Mutations in a nanobody directed at a DUF4440 domain-containing protein

Target, a DUF4440 domain-containing protein from Gammaproteobacteria: MSDLSDIKKTREHWYTAYFQGDTDVLQKIEASDFYVTSPKGKEDRVTRYDTIKQAMEKGKWFKTSITLEEDALEYLLNDRKAMVLGHGRTIENGAPLLEMAFEEKWVKSKSGWQVQALHLNKVS

Starting nanobody: EVQLVESGGGLVQAGGSLRLSCVASGIDISTRVMAWYRQPPGNERDWVATIHDDDEFYADSVKGRFTVSRDNAKNTLYLQMNSLEPEDTATYYCWDHLNKIWGQGTLVTVSS

In silico complex, binder last:
């Protein structure tokens, strides 16, 4: 299976785990030094998982009707790293909720491809 | 306001070298995915190179000849172009994908 095919498959699993709030699966896919940046700032992996767990306990994590649409996807690969660049939107009950530009950095490890960074910006 | 300003273009003979600069303001390029694109005369913009942290990505047509780099203290992105060929003739642009900001471009002409 090609590196591109592996990344695409793992990205699907990654998004599914995120919207389900499955931090055990996220921990396997996200690198140990994984971080997210957004207009609100930088968030490390520990803070991210604590936030997800607390929201899940309160029943405030994403509803089952949330999906993600993506367009303008671009994959850049070298021997051990990849970038996924694109534009996406969350869909709730058939309507767009939030539109974002995103950049992901992926790293090939012994256990497979892991995501190392996610950069988000709101699209106006 | 984010601005990207390219410089360093010019006329060069085949086999020669140039270094392009892209000075950024309004963003900190040390945390950004920054890219170089080029637009040959009468053609669409083509991807050339991308850098994030210390990871570099190159189009096949420039791999081994071009090097993307940055100087975080100067908030400046570079493109070192070696072994230039007439096919490298283009206006070169700096790009910040996340903010969707292009620079104004700098023209590189490679003569045979």
């Amino acid at each position: 299976m090609s590196d591109l095919s592996d990344i695409k498959k793992t990205r699907e699993h990654w998004y599914t785990a995120y919207f389900q709030g499955d931090t055990d699966v996220l921990q396997k896919i996200e690198a140990s030094d994984f971080y997210v940046t957004s207009p609100k700032g930088k968030e490390d992996r520990v803070t991210r998982y604590d936030t997800i767990k607390q929201a899940m306990e309160k029943g405030k994590w994403f509803k089952t009707s949330i999906t993600l649409e993506e367009d303008a996807l671009e994959y850049l690969l070298n021997d051990r790293k990849a970038m996924v660049l694109g534009h996406g939107r969350t869909i709730e009950n058939g309507a767009p909720l939030l539109e974002m530009a995103f950049e992901e950095k992926w790293v090939k490890s012994k256990s497979g491809w892991q995501v190392q960074a996610l950069h988000l910006n709101k699209v106006s | 306001e984010v601005q990207l300003v390219e410089s360093g273009g010019g006329l060069v003979q085949a086999g020669g070298s140039l270094r392009l600069s892209c000075v950024a303001s309004g963003i900190d390029i040390s945390t950004r995915v920054m890219a170089w694109y080029r637009q040959p005369p009468g053609n669409e913009r083509d991807w050339v190179a991308t850098i994030h942290d210390d990871d570099e990505f190159y189009a096949d047509s420039v791999k081994g000849r071009f090097t993307v780099s940055r100087d975080n203290a100067k908030n400046t992105l570079y493109l070192q172009m070696n072994s230039l060929e007439p096919e490298d003739t283009a206006t070169y642009y700096c790009w910040d994908h996340l903010n969707k900001i292009w620079g104004q471009g700098t023209l590189v002409t490679v003569s045979s």

The site lay mainly on target strands, where nonpolar L76, M83, L85 and A101 sat among charged E74, K81, E103 and K105. Residues are numbered sequentially along each chain, without an antibody numbering scheme. All structures and binding outcomes were computed, and none was measured. Each candidate was compared with its parent, the best design up to that point. Mutations are always in the binder.

1. D53E+H97L+L98F. In CDR2, D53 formed a salt bridge with target K105. In CDR3, H97 lay against target L85 and G86 and hydrogen-bonded to E103, while L98 covered A101–E103 and H119–N121. The mutations left a far weaker predicted binder. No reliable complex emerged, and the cause could not be assigned to one change.

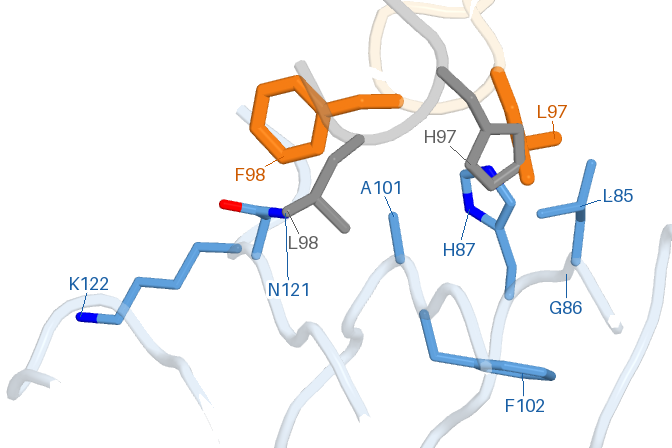
H97L and L98F near target L85, H87, A101 and N121, with old side chains gray, new ones orange and target residues blue. These views use one predicted model apiece and draw its polar contacts as dashes; only those that persist from model to model count as bonds in the text.

2. F57H+L98F. The CDR2 ring of F57 rested on target L76–N78 and K81–M83, and L98 on the strands around A101 and H119. Introduced together, these were a large setback for predicted binding. The binder could not be placed with confidence. Histidine's polarity or added bulk at 98 may have been responsible.

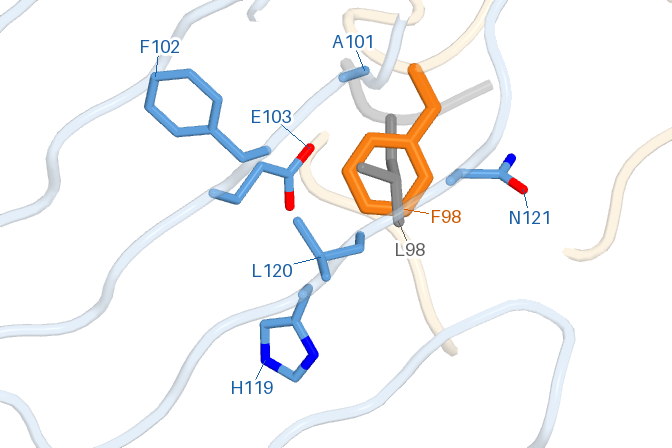
L98F beside target A101, F102, E103 and N121.

3. E56N+H97R. The backbone of CDR2 residue E56 hydrogen-bonded to target N78, and H97 contacted L85, G86 and E103. With both applied, binding was expected to stay about the same, and the parent was retained. N56 kept the backbone bond. R97 formed a salt bridge with target E74 and hydrogen bonds to the A72 and L85 backbones. Losses, including the bridge from binder R32 to target E103, may have offset these gains.

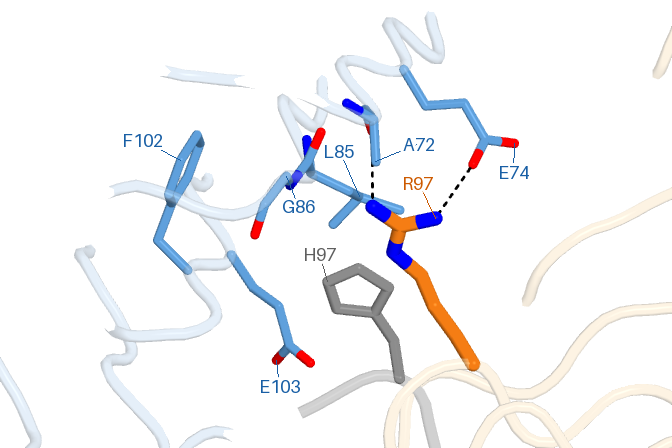
H97R near target A72, E74, L85 and E103.

4. V33W+F57G+L98F. V33 in CDR1 touched target E103, F57 covered the L76–M83 patch, and L98 lay by A101 and H119. The candidate came out far behind the parent in prediction. Its placement was uncertain. Glycine removed a well-seated ring while the other mutations added bulk, and either could have disrupted the fit.

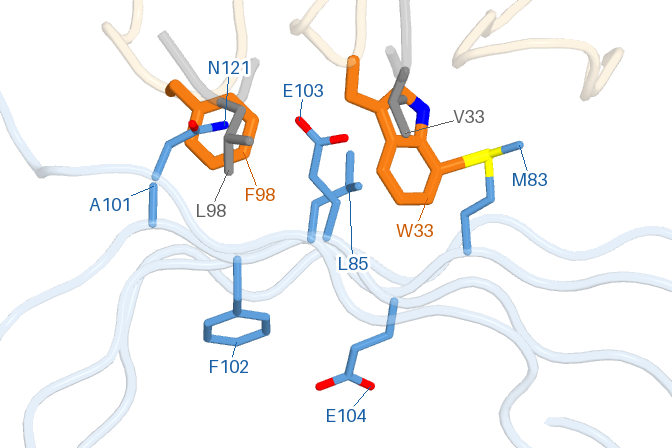
V33W and L98F near target M83, L85, A101 and E103.

5. F57V. This changed only the ring lying on target L76, L77 and M83. It left a much weaker predicted binder, with no dependable binding mode. Valine is also hydrophobic, so the patch probably required phenylalanine's reach and broad face as well.

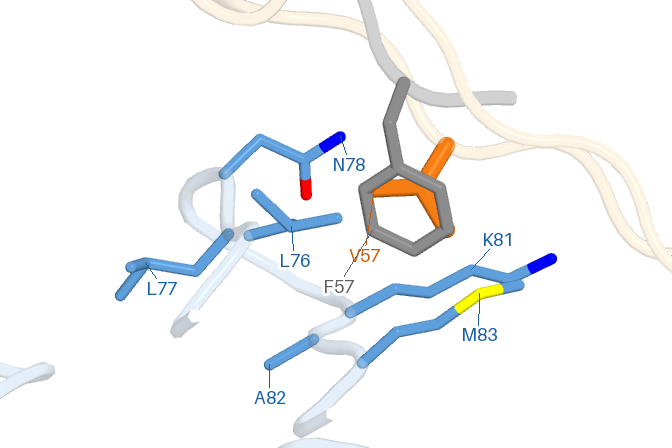
F57V against target L76, L77, K81 and M83.

6. D55Q. D55 in CDR2 formed salt bridges with target K81 and K105. Glutamine was a major setback for modelled binding. No convincing complex was obtained, plausibly because the neutral amide gave up charge pairing and offered little in exchange.

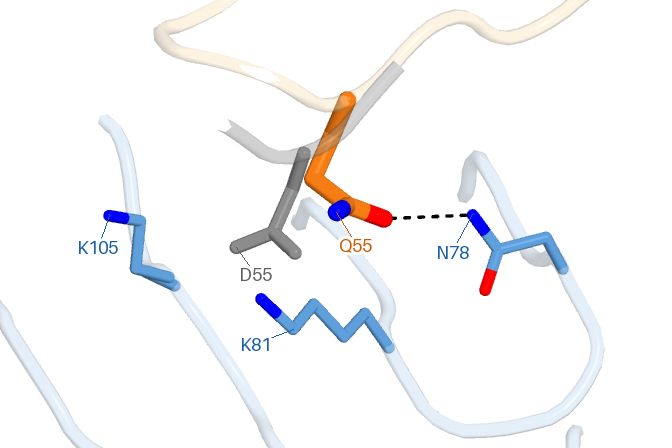
D55Q near target N78, K81 and K105.

7. R32P+L98E. R32 in CDR1 paired with target E103, and the backbone of L98 hydrogen-bonded to the same residue. With these applied, binding was expected to weaken sharply. The binder found no reliable position. Proline removed a salt bridge and constrained the loop, while glutamate would have brought like charge near E103.

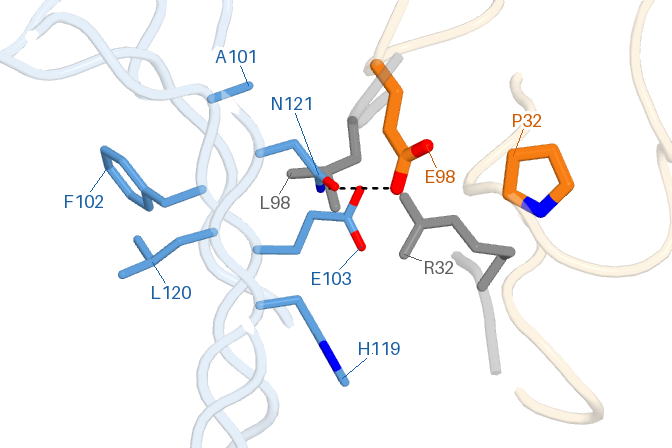
R32P and L98E, shown with target A101, E103, H119 and N121.

8. F57A+H97R. F57 lay over target L76 and M83, and H97 over L85 and E103. The pair was predicted to fall far behind the parent, and no trustworthy complex resulted. Because H97R had been tolerated in candidate 3, loss of the F57 ring was the likelier cause.

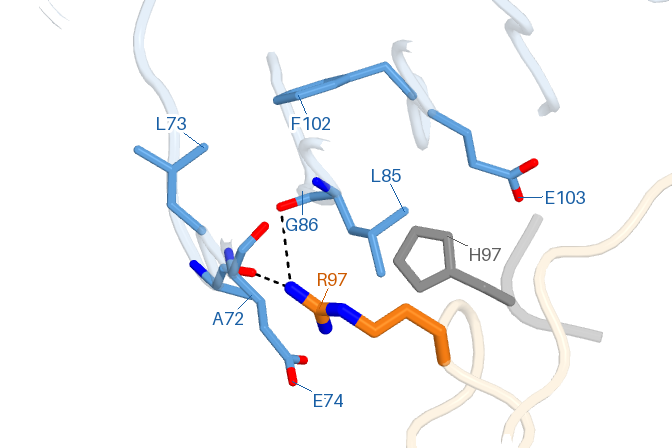
H97R beside target E74, L85, G86 and E103.

9. V33Y+D55W+K100H. V33 touched target E103, D55 paired with K81 and K105, and K100 in CDR3 grazed H87. The mutations left a weaker predicted binder. Y33 spread across target L76, M83, L85 and E103, W55 lay on K81, M83 and K105–V107, and H100 remained peripheral. However, binder R32, H52 and E56 lost polar bonds to target E103, K105 and N78, respectively, suggesting that the added bulk shifted the interface.

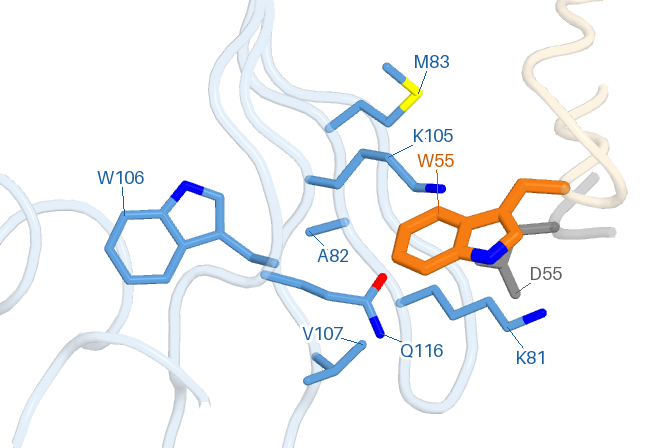
D55W among target K81, M83, K105 and V107.

10. H97F+N99F. H97 lay on target L85 and G86 and hydrogen-bonded to E103, while N99 in CDR3 hydrogen-bonded to N121. The pair was an improvement for predicted binding and became the parent. F97 extended its coverage to target H87 and A101, whereas F99 only brushed S124. New hydrogen bonds joined binder Y37 to target E74 and the L98 backbone to H87, although R32 lost its salt bridge. Better nonpolar packing at 97 was a plausible explanation, but neither mutation was tried alone.

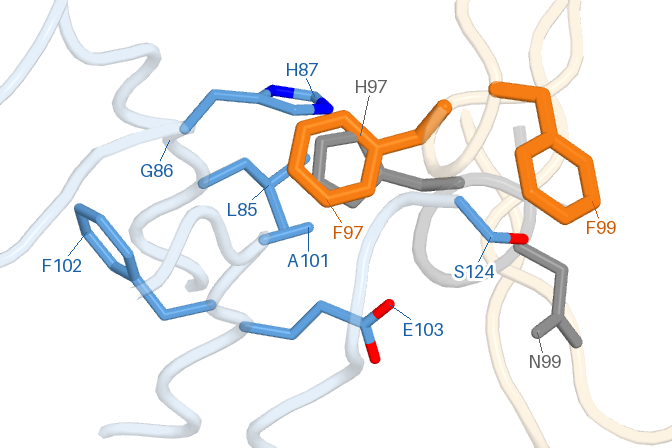
H97F and N99F with target L85, H87, A101 and S124.

11. H52Y+F57Q+F99Q. H52 in CDR2 touched target M83 and K105, F57 covered L76 and M83, and F99 was marginal. With all three applied, binding was expected to weaken greatly. The model settled on no clear complex, as with every earlier replacement of F57, though the other mutations may have contributed.

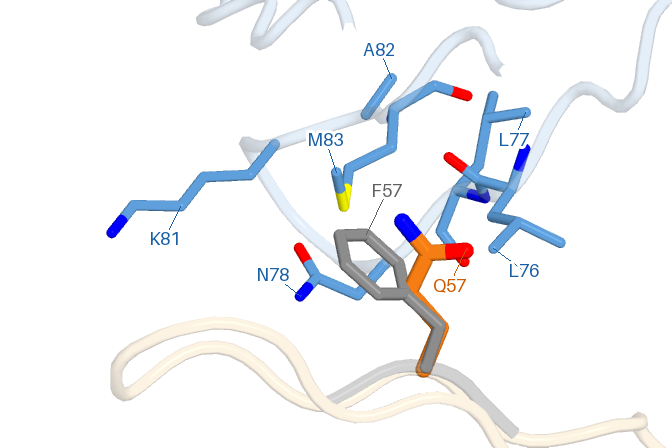
F57Q, with the variant superposed on the parent's pose, near target L76, L77 and M83.

12. E56D+F97K. E56 bonded to target N78 through its backbone, and F97 covered L85–H87, A101 and E103. The candidate came out far behind the parent in prediction. D56 kept its bond. K97 reached target E74 and still touched L85, but the hydrogen bonds from binder Y37 and L98 disappeared. The new salt bridge apparently could not replace the ring's packing.

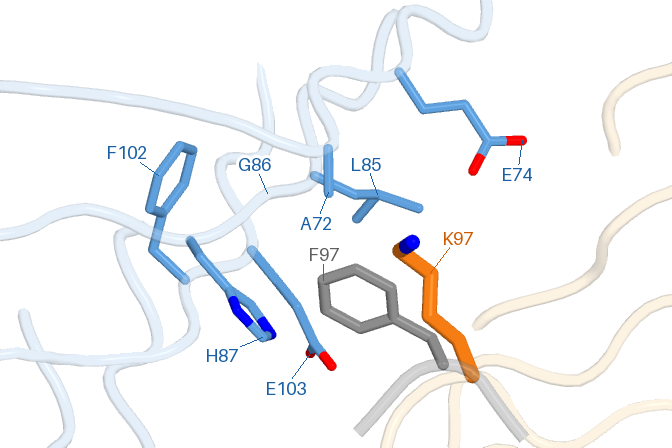
F97K near target E74, L85, H87 and E103.

13. F97H+K100R. F97 occupied the surface around target L85 and A101, and K100 leaned on H87. These mutations left a far weaker predicted binder. H97 bonded to the target F102 backbone but no longer reached H87 or A101. R100 gained a salt bridge with D71 and a hydrogen bond to H87. Reduced packing at 97 may have outweighed these polar gains.

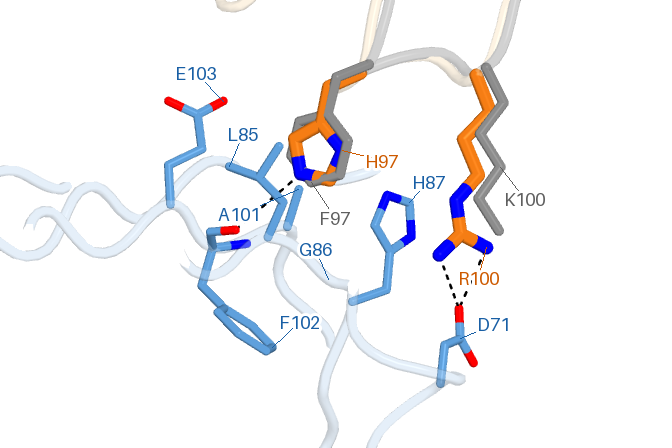
F97H and K100R near target D71, L85, H87 and F102.

14. D55W. D55 still paired with target K81 and K105. Introduced alone, tryptophan was an improvement for predicted binding and was carried forward. W55 lay against target K81, M83, K105 and V107. Unlike glutamine, the indole probably buried enough nonpolar surface, including the lysines' aliphatic stems, to repay the lost salt bridges. The decline in candidate 9 therefore likely reflected its other mutations or its different parent.

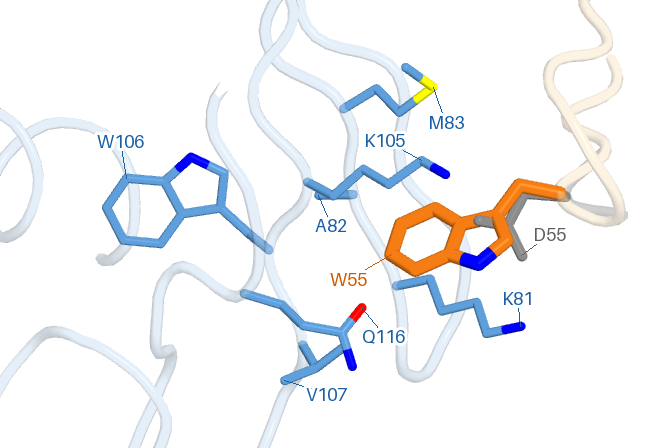
D55W beside target K81, M83, K105 and V107.

15. F97Y. F97 covered target L85–H87, A101 and E103, with a backbone hydrogen bond to H87. With tyrosine in place, binding was expected to weaken. Y97 bonded to the target G86 backbone, but binder residues 97, 98 and 100 all lost contact with H87. Accommodating the hydroxyl appeared to displace CDR3.

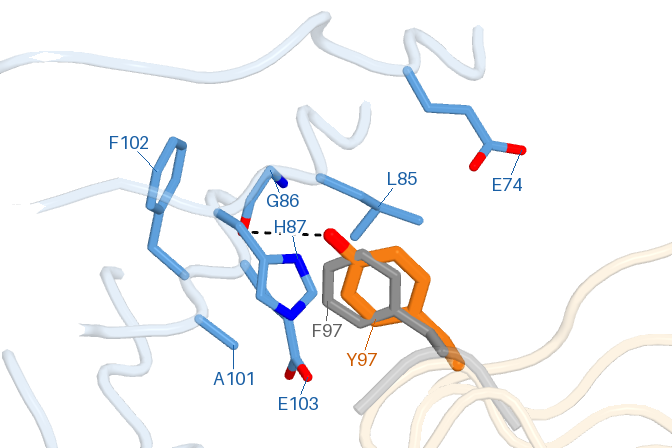
F97Y near target L85, G86, H87 and E103.

16. T31R+H52R+L98T. T31 in CDR1 had no persistent target contact, H52 touched M83 and hydrogen-bonded to K105, and the L98 backbone bonded to H87. The candidate came out ahead of the parent in prediction and was adopted. R52 formed a salt bridge with target E103 and a hydrogen bond to H119 while staying against M83. T98 kept the H87 bond and touched A101, and R31 only skimmed N121. Binder V33 also gained contact with target M83 and a backbone bond to E103. Charge pairing by R52 was an attractive explanation, but it was not isolated.

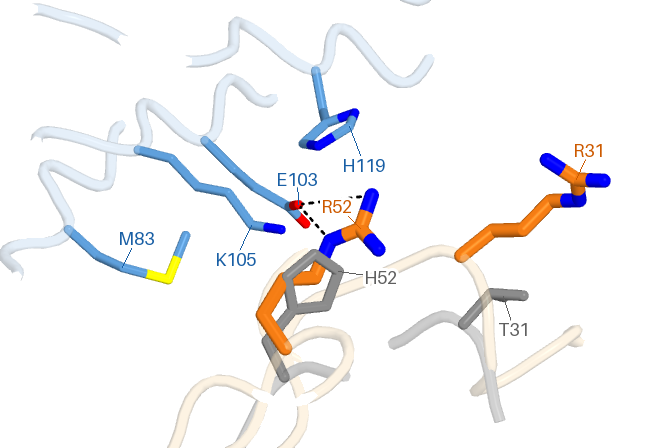
T31R and H52R, shown with target M83, E103, K105 and H119.

Candidate 16, carrying T31R+H52R+D55W+H97F+L98T+N99F, was the best design overall, with a confidently modelled interface and far stronger predicted binding than the start.

Final nanobody: EVQLVESGGGLVQAGGSLRLSCVASGIDISRRVMAWYRQPPGNERDWVATIRDDWEFYADSVKGRFTVSRDNAKNTLYLQMNSLEPEDTATYYCWDFTFKIWGQGTLVTVSS

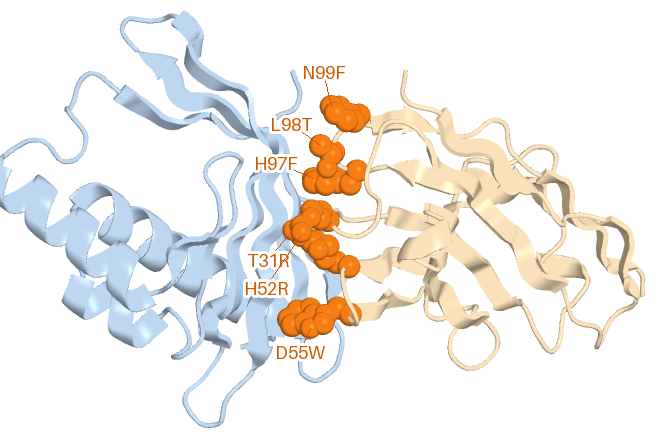
The whole final complex, with the target pale blue, the binder pale orange and side chains differing from the start as orange spheres.

The predictions favored broad aromatic packing at three binder positions: phenylalanine at 57 over target L76 and M83, tryptophan at 55 across K81, M83, K105 and V107, and phenylalanine at 97 over L85–H87. Around these, the best design paired R52 with target E103 and D53 with K105, rested W47 and T50 on L76, and kept compact residues at 33 and 98, whose backbones bonded to E103 and H87. Positions 31, 99 and 100 were more peripheral.

The predictions argued against smaller or polar residues at 57, glutamine at 55, and replacing F97 with tyrosine or, less certainly, lysine or histidine. Aromatics at 33 and phenylalanine or glutamate at 98 were also disfavored, though only in combinations. New salt bridges did not appear to compensate for lost aromatic packing at 97.